An isoleucine on the face of a helix lay at the heart of the site studied on this target, a GrpB family protein from Staphylococcus. The binder was a nanobody (VHH), and residues are numbered sequentially along each chain. All structures and binding effects were computed, and none was checked by experiment.

Target sequence: MEIEVQLYQKQWPILFEIEKSNIKAILSEEVIKIHHIGSTAVENLKAKPIIDMLVVVNKIEKIDDYNEVLMSLGYTSLGENGITGRRFFIKGENPRTHHIHIFQQDKIYEITRHIAVRDYLRKFEKIAREYEQLKEQLAQHFPDDRQNYCDGKEPFMKKLEQDALTWYLN

Starting nanobody: EVQLVESGGGLVQPGGSLTLSCAASGFTFRLYTMAWYRQAPGKKRELVAAITPSGEAPYMDSVKGRFTISRDNAKNSVYLQMNSLRAEDTAVYYCARINRVTLLPDSWGQGTLVTVSS

This is the structural model for those sequences.
Amino acid sequence: MEIEVQLYQKQWPILFEIEKSNIKAILSEEVIKIHHIGSTAVENLKAKPIIDMLVVVNKIEKIDDYNEVLMSLGYTSLGENGITGRRFFIKGENPRTHHIHIFQQDKIYEITRHIAVRDYLRKFEKIAREYEQLKEQLAQHFPDDRQNYCDGKEPFMKKLEQDALTWYLN
Amino acid sequence: EVQLVESGGGLVQPGGSLTLSCAASGFTFRLYTMAWYRQAPGKKRELVAAITPSGEAPYMDSVKGRFTISRDNAKNSVYLQMNSLRAEDTAVYYCARINRVTLLPDSWGQGTLVTVSS
Repeated sequence: MEIEVQLYQKQWPILFEIEKSNIKAILSEEVIKIHHIGSTAVENLKAKPIIDMLVVVNKIEKIDDYNEVLMSLGYTSLGENGITGRRFFIKGENPRTHHIHIFQQDKIYEITRHIAVRDYLRKFEKIAREYEQLKEQLAQHFPDDRQNYCDGKEPFMKKLEQDALTWYLN
Repeated sequence: EVQLVESGGGLVQPGGSLTLSCAASGFTFRLYTMAWYRQAPGKKRELVAAITPSGEAPYMDSVKGRFTISRDNAKNSVYLQMNSLRAEDTAVYYCARINRVTLLPDSWGQGTLVTVSS
């Protein structure tokens, strides 16, 4: 099964804290803040078991000096991976276990949209259930078709992000 | 050879306290996250608390505020102070070393039994 949506696991916050400590030790003075984001950061929300981490740093270019050390923790660098000014890292090959999104502190929009979506889903249980139901339906219809699964989510995710930003900024 | 040896388990009344200890050897202790797990009869082994090399100590909600994990790198030891014990804390408690890459336990102790009964 390539796409798996699981019941919320109470250890996900602890796994985040353990890895946060490891990342802070490696990146040390560059790290300003590390946030748990994505669906595993929303209590009682079914999710793929991937710990998404948002790391806010002083100078994004300096992160490239840490690619080898992050590799020693099992991370693969994917560079910007479609978002200018990001450094994106993945850990785990099957299953994927972690994603790290690194942004310089002045990337306000990128940082805010991730946090806003998390906080919005935490605040509004009905919206979280709608998202959960959509993901389950898509996983059932496209159990081994990642592209169609992602395409099916996109309209909901675009609206969710816009609503979350409107709510968060007001 | 990695060895983890737990001690300090026993019978205690509800509301009581116990301190568990885990002596580690065979690896560079200070570089590893260490954790306590527990397994109640008929249940799966579950995480209780972890402590990172830097001293960050996340806890499961069921024990937060009652249990305190600590480590002494000079003695290669990890401890679990258990206060305000409840019947549902009855379990075999295991010390574990957490793999630095997978974040899964890769070494276990033999376990020490904690029984909380009135």

That isoleucine, target Ile18, initially met binder Thr33 in CDR1 and Ala50 in CDR2. CDR2 and nearby framework residues followed the helix from target Lys10 to Ser21, while CDR3 reached target Glu19, Leu73 and Lys91. Each variant was compared with its parent sequence, the best design up to that point.

## Variant 1: R100Y and V101Q

In CDR3, Arg100 grazed target Leu73 and Lys91, while Val101 rested against Leu73 and made a backbone hydrogen bond to Lys91. The variant scored far below the parent sequence and was dropped. It could not be placed reliably on the target, and neither mutation could be blamed individually.

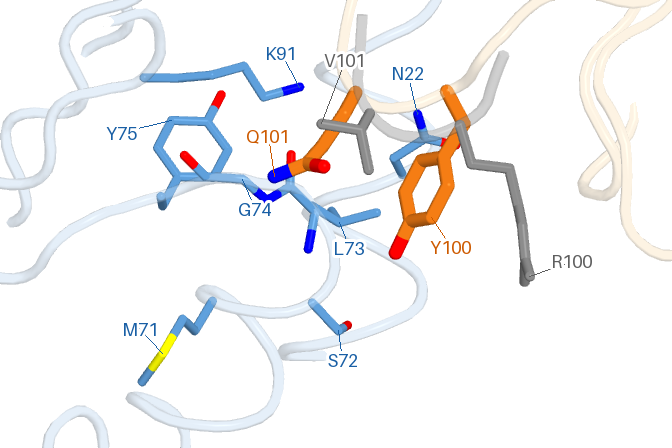
R100Y and V101Q are overlaid on the parent pose near target Leu73 and Lys91, with old side chains gray, new ones orange and target residues blue. The close-ups each come from a single predicted structure, whose polar contacts are dashed; the text counts only contacts that most of the models share.

## Variant 2: S54D

Aspartate replaced CDR2 Ser54, which hydrogen-bonded to target Ser21. The calculation strongly disfavored the change and gave no dependable pose. A negative charge may have been hard to accommodate with binder Glu56 and target Glu17 nearby.

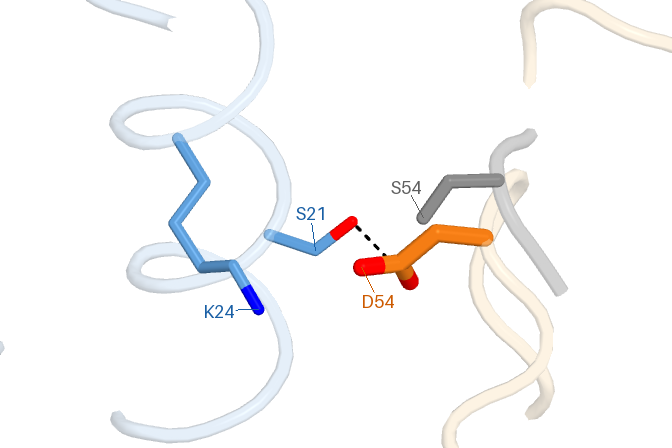
S54D is shown beside target Ser21 and Lys24.

## Variant 3: P53I and T102S

Neither Pro53 in CDR2 nor Thr102 in CDR3 had a consistent target contact. This variant was predicted to bind more tightly and became the parent sequence. Ile53 now lay against target Ser21, whereas Ser102 still lacked a stable partner. The added packing could explain the gain, although the mutations were not tested separately.

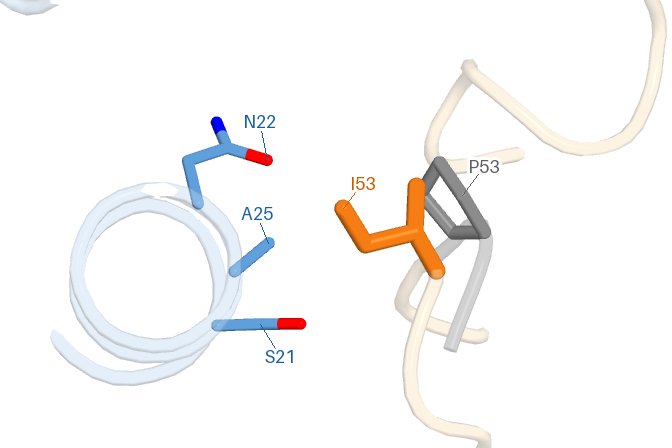
P53I is shown with target Ser21, Asn22 and Ala25.

## Variant 4: A50T and V101W

Both mutations enlarged a contact residue: binder Ala50 touched target Ile18, and binder Val101 engaged target Leu73 and Lys91. The variant underperformed badly in silico, with no credible binding mode. Either the branched threonine or the bulky indole may have crowded the interface.

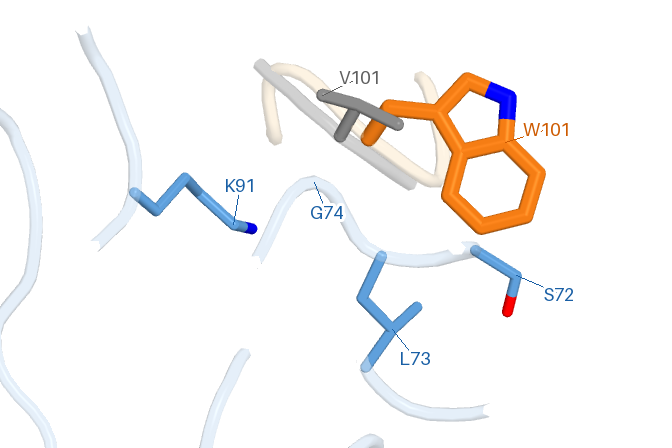
V101W is superimposed on the parent pose beside target Leu73 and Lys91.

## Variant 5: P58S

Serine replaced CDR2 Pro58, whose ring sat against target Ile14 and Glu17. The result was a much poorer predicted binder. Ser58 kept the Ile14 contact but not the one with Glu17, and binder Ala50 lost touch with target Ile18. A small polar side chain probably covered this stretch of helix poorly.

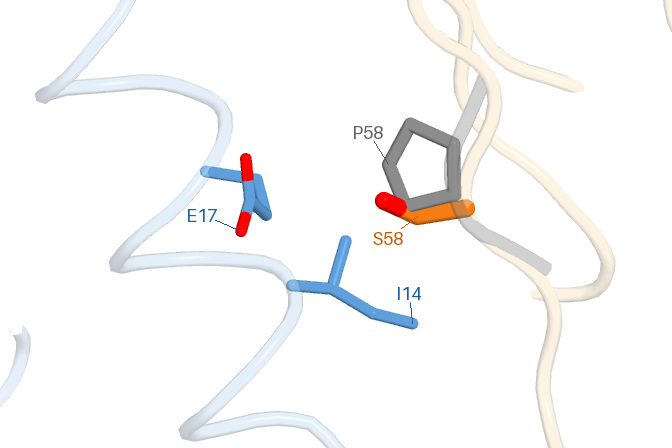
P58S is shown with target Ile14 and Glu17.

## Variant 6: S54G and P58A

Binder Ser54 had side-chain and backbone hydrogen bonding with target Ser21, and binder Pro58 contacted target Ile14 and Glu17. Trimming both was heavily disfavored by the calculation. No reliable complex emerged, perhaps because the loop gave up a hydroxyl and nonpolar surface while becoming more flexible.

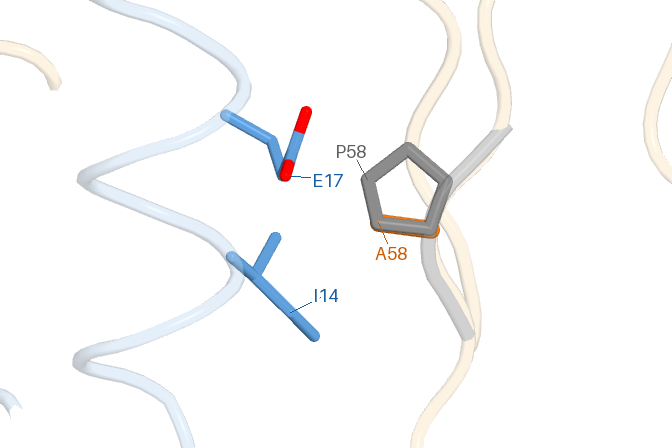
P58A is overlaid on the parent pose near target Ile14 and Glu17.

## Variant 7: P58L

Leucine took the place of binder Pro58 opposite target Ile14 and Glu17. The variant outperformed the parent sequence in silico and was carried forward. Leu58 retained both partners, although binder Ala50 and Met60 lost their contacts with target Ile18 and Lys10, respectively. The contacts alone did not explain the gain, but leucine may have fitted better over Ile14 and the aliphatic part of Glu17.

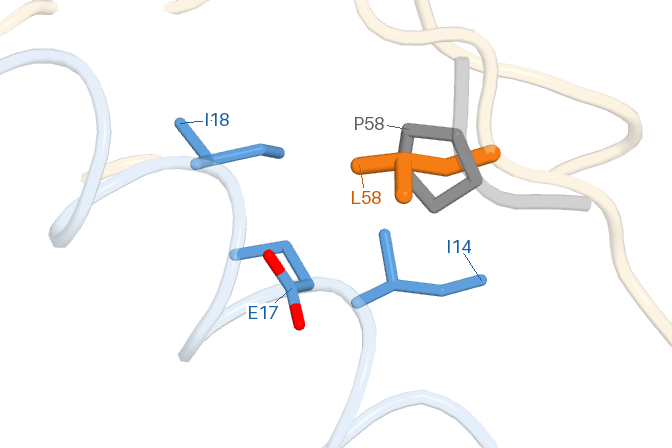
P58L is shown with target Ile14, Glu17 and Ile18.

## Variant 8: R100W and L103F

In the parent CDR3, Arg100 leaned on target Leu73, and Leu103 on target Glu19 and His98. With aromatic residues at both positions, the nanobody was predicted to bind far more weakly. Its placement was uncertain; one or both rigid rings may have failed to fit where flexible chains had.

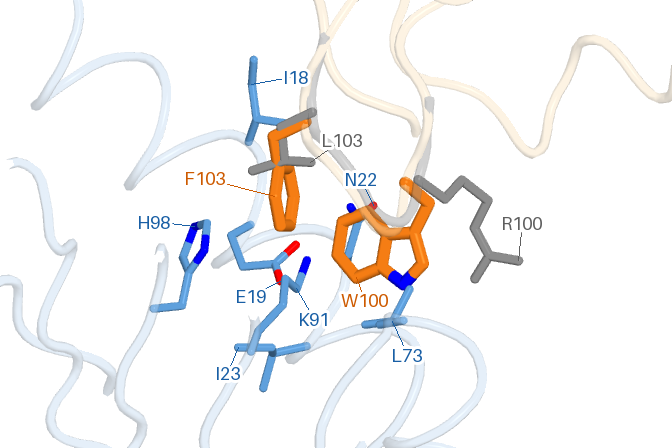
R100W and L103F are superimposed on the parent pose among target residues including Glu19, Leu73 and His98.

## Variant 9: I53Y and L58W

Aromatic residues replaced binder Ile53, which touched target Ser21, and binder Leu58, which covered target Ile14 and Glu17. The pair scored far below the parent sequence. There was no trustworthy pose to interpret, but the added bulk could have held CDR2 away from the helix.

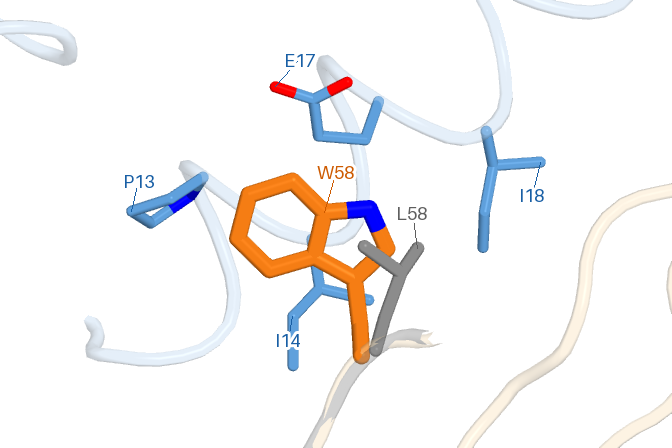
L58W is overlaid on the parent pose by target Pro13, Ile14, Glu17 and Ile18.

## Variant 10: T52I and V101F

Thr52 in CDR2 lay against target Ile18 and Ser21, while Val101 in CDR3 met target Leu73 and Lys91. The double mutant was a much poorer predicted binder, without a well-defined position on the target. Both replacements were larger and nonpolar, suggesting that extra hydrophobic surface was no substitute for fit.

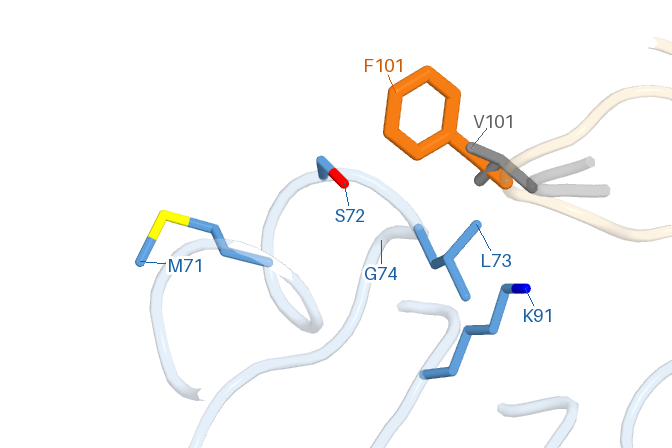
V101F is shown near target Ser72, Leu73, Gly74 and Lys91.

## Variant 11: E56R and L58Y

CDR2 Glu56 sat close to the similarly charged target Glu17, and binder Leu58 contacted both that glutamate and target Ile14. The calculation strongly disfavored the variant and left its pose unresolved. Reversing the charge should have removed a repulsion, but the size of arginine or tyrosine may have outweighed any benefit.

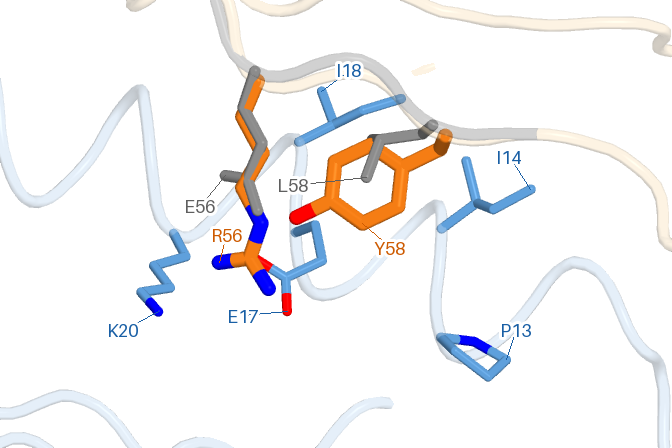
E56R and L58Y are superimposed on the parent pose near target Ile14, Glu17 and Lys20.

## Variant 12: S54D and E56N

By this stage binder Ser54 only brushed target Ser21, and binder Glu56 still faced the negative charge of target Glu17. The variant scored above the parent sequence and replaced it. Asn56 hydrogen-bonded to Glu17, while Asp54 made marginal contact with target Ser21 and Lys24. Exchanging repulsion for a hydrogen bond was a plausible cause, though E56N was never tested alone. S54D had fared very poorly in variant 2, so its effect probably depended on context, such as the charge at position 56 or the intervening CDR2 mutations.

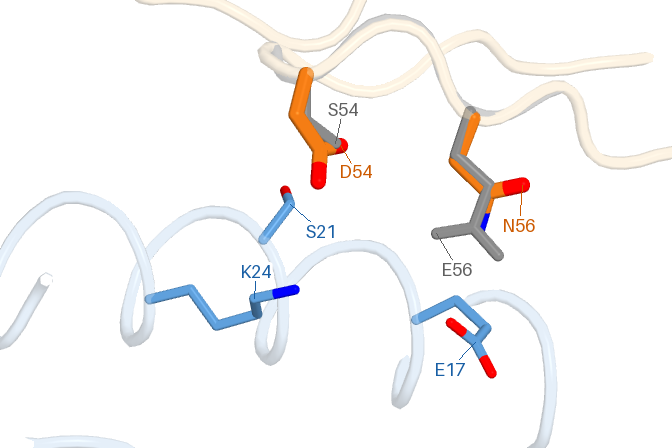
S54D and E56N are shown with target Glu17, Ser21 and Lys24.

## Variant 13: L58F

Phenylalanine replaced binder Leu58 over target Ile14 and Glu17. Binding was predicted to be weaker. Phe58 reached the same residues, but binder Leu47 and Met60 lost contact with Ile14, and the hydrogen bond from binder Asn56 to Glu17 disappeared. The ring seemed to keep its place at its neighbors' expense.

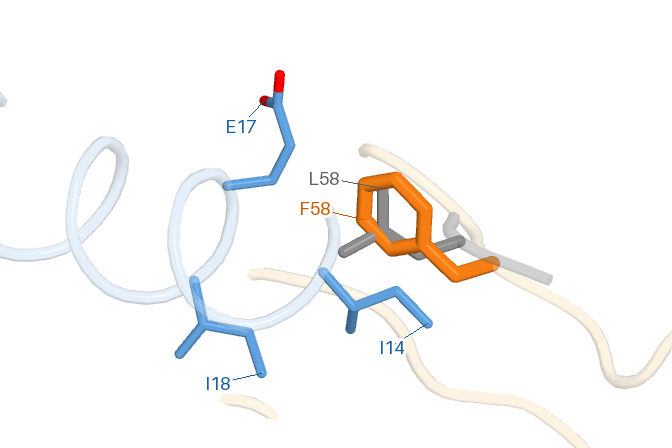
L58F is shown beside target Ile14, Glu17 and Ile18.

## Variant 14: T52Q and V101F

Glutamine replaced binder Thr52 at target Ile18 and Ser21, and phenylalanine replaced binder Val101 at target Leu73 and Lys91. The variant greatly underperformed in silico and yielded no convincing complex. Sharing V101F with variant 10 made that mutation a suspect, although both variants also lost Thr52.

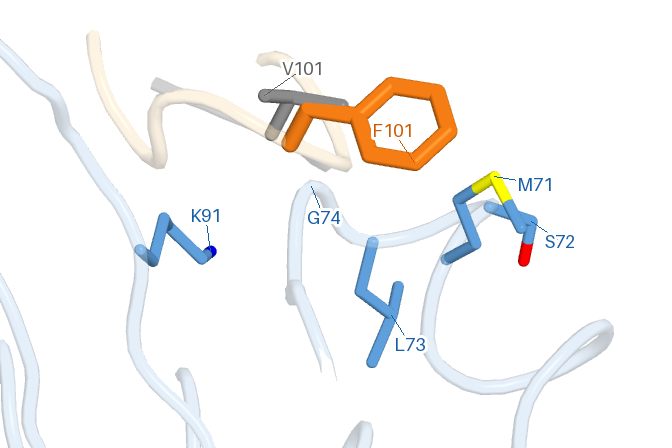
V101F is overlaid on the parent pose next to target Leu73 and Lys91.

## Variant 15: I53L and V101E

Binder Ile53, against target Ser21, became leucine, and binder Val101, against target Leu73, became glutamate. The variant was predicted to bind much more weakly. Yet both contacts survived, as did the backbone hydrogen bond to target Lys91, and Leu53 and Glu101 additionally reached target Asn22 and Gly74, respectively. The contacts did not account for the decline, which may have reflected the cost of burying a carboxylate beside Leu73.

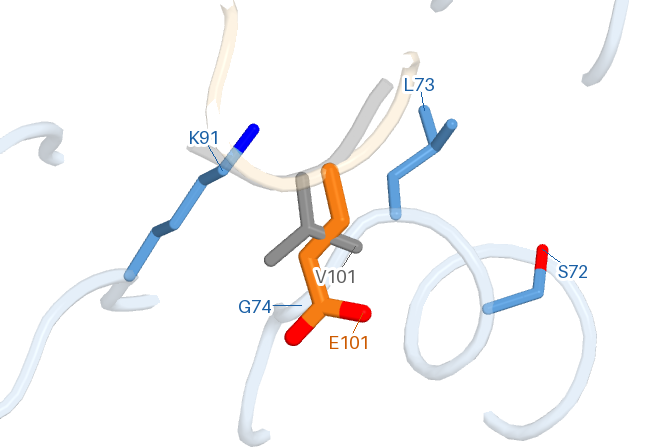
V101E is shown with target Ser72, Leu73, Gly74 and Lys91.

## Variant 16: L58N

Binder Leu58, which lay on target Ile14 and Glu17, was exchanged for a polar residue of similar size. This variant scored below the parent sequence. Asn58 kept both partners, suggesting that the nonpolar character of leucine mattered as well as its reach.

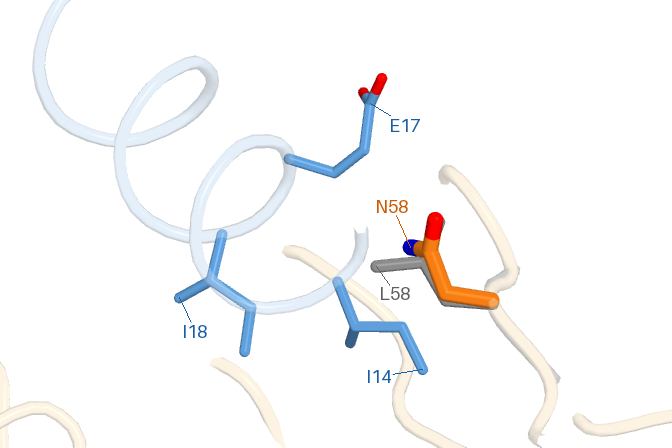
L58N is shown with target Ile14, Glu17 and Ile18.

## The final design and what the target favored

Variant 12 was the best design overall. It carried P53I, S54D, E56N, P58L and T102S, scored far above the starting nanobody and had a confidently modeled interface.

Final sequence: EVQLVESGGGLVQPGGSLTLSCAASGFTFRLYTMAWYRQAPGKKRELVAAITIDGNALYMDSVKGRFTISRDNAKNSVYLQMNSLRAEDTAVYYCARINRVSLLPDSWGQGTLVTVSS

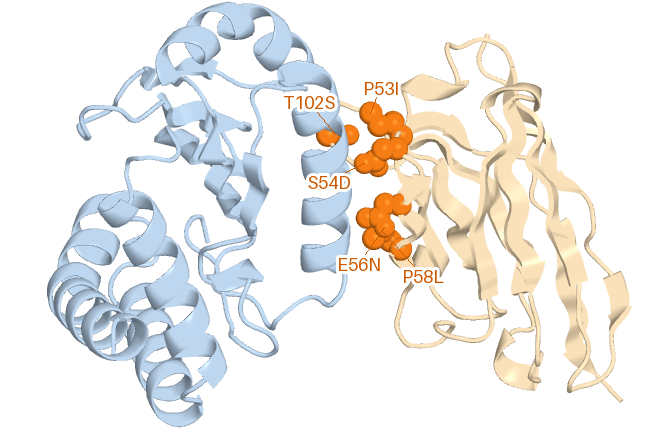
The final complex is shown with the target pale blue, the binder pale orange and the side chains that differ from the start as orange spheres.

The predictions favored modestly sized side chains along the target helix. Binder Leu47, Leu58 and Met60 surrounded target Ile14, binder Thr33 and Thr52 covered target Ile18, and binder Thr52 and Ile53 met target Ser21. Position 58 gave the clearest evidence, with leucine preferred to proline, serine, asparagine and phenylalanine. The favored design also had a neutral hydrogen-bonding residue at position 56, facing target Glu17, and a salt bridge from binder Asp61 to target Lys10. In CDR3, it kept Arg100 and the small, nonpolar Val101 on target Leu73, the backbone hydrogen bond from Val101 to target Lys91, and Leu103 on target Leu15 and Glu19.

The calculations argued against polar residues at binder position 58, acidic residues at both 54 and 56 together, and added aromatic bulk. Every variant that introduced an aromatic ring or replaced Val101 was disfavored, although nearly all carried a second mutation that could have shared the blame.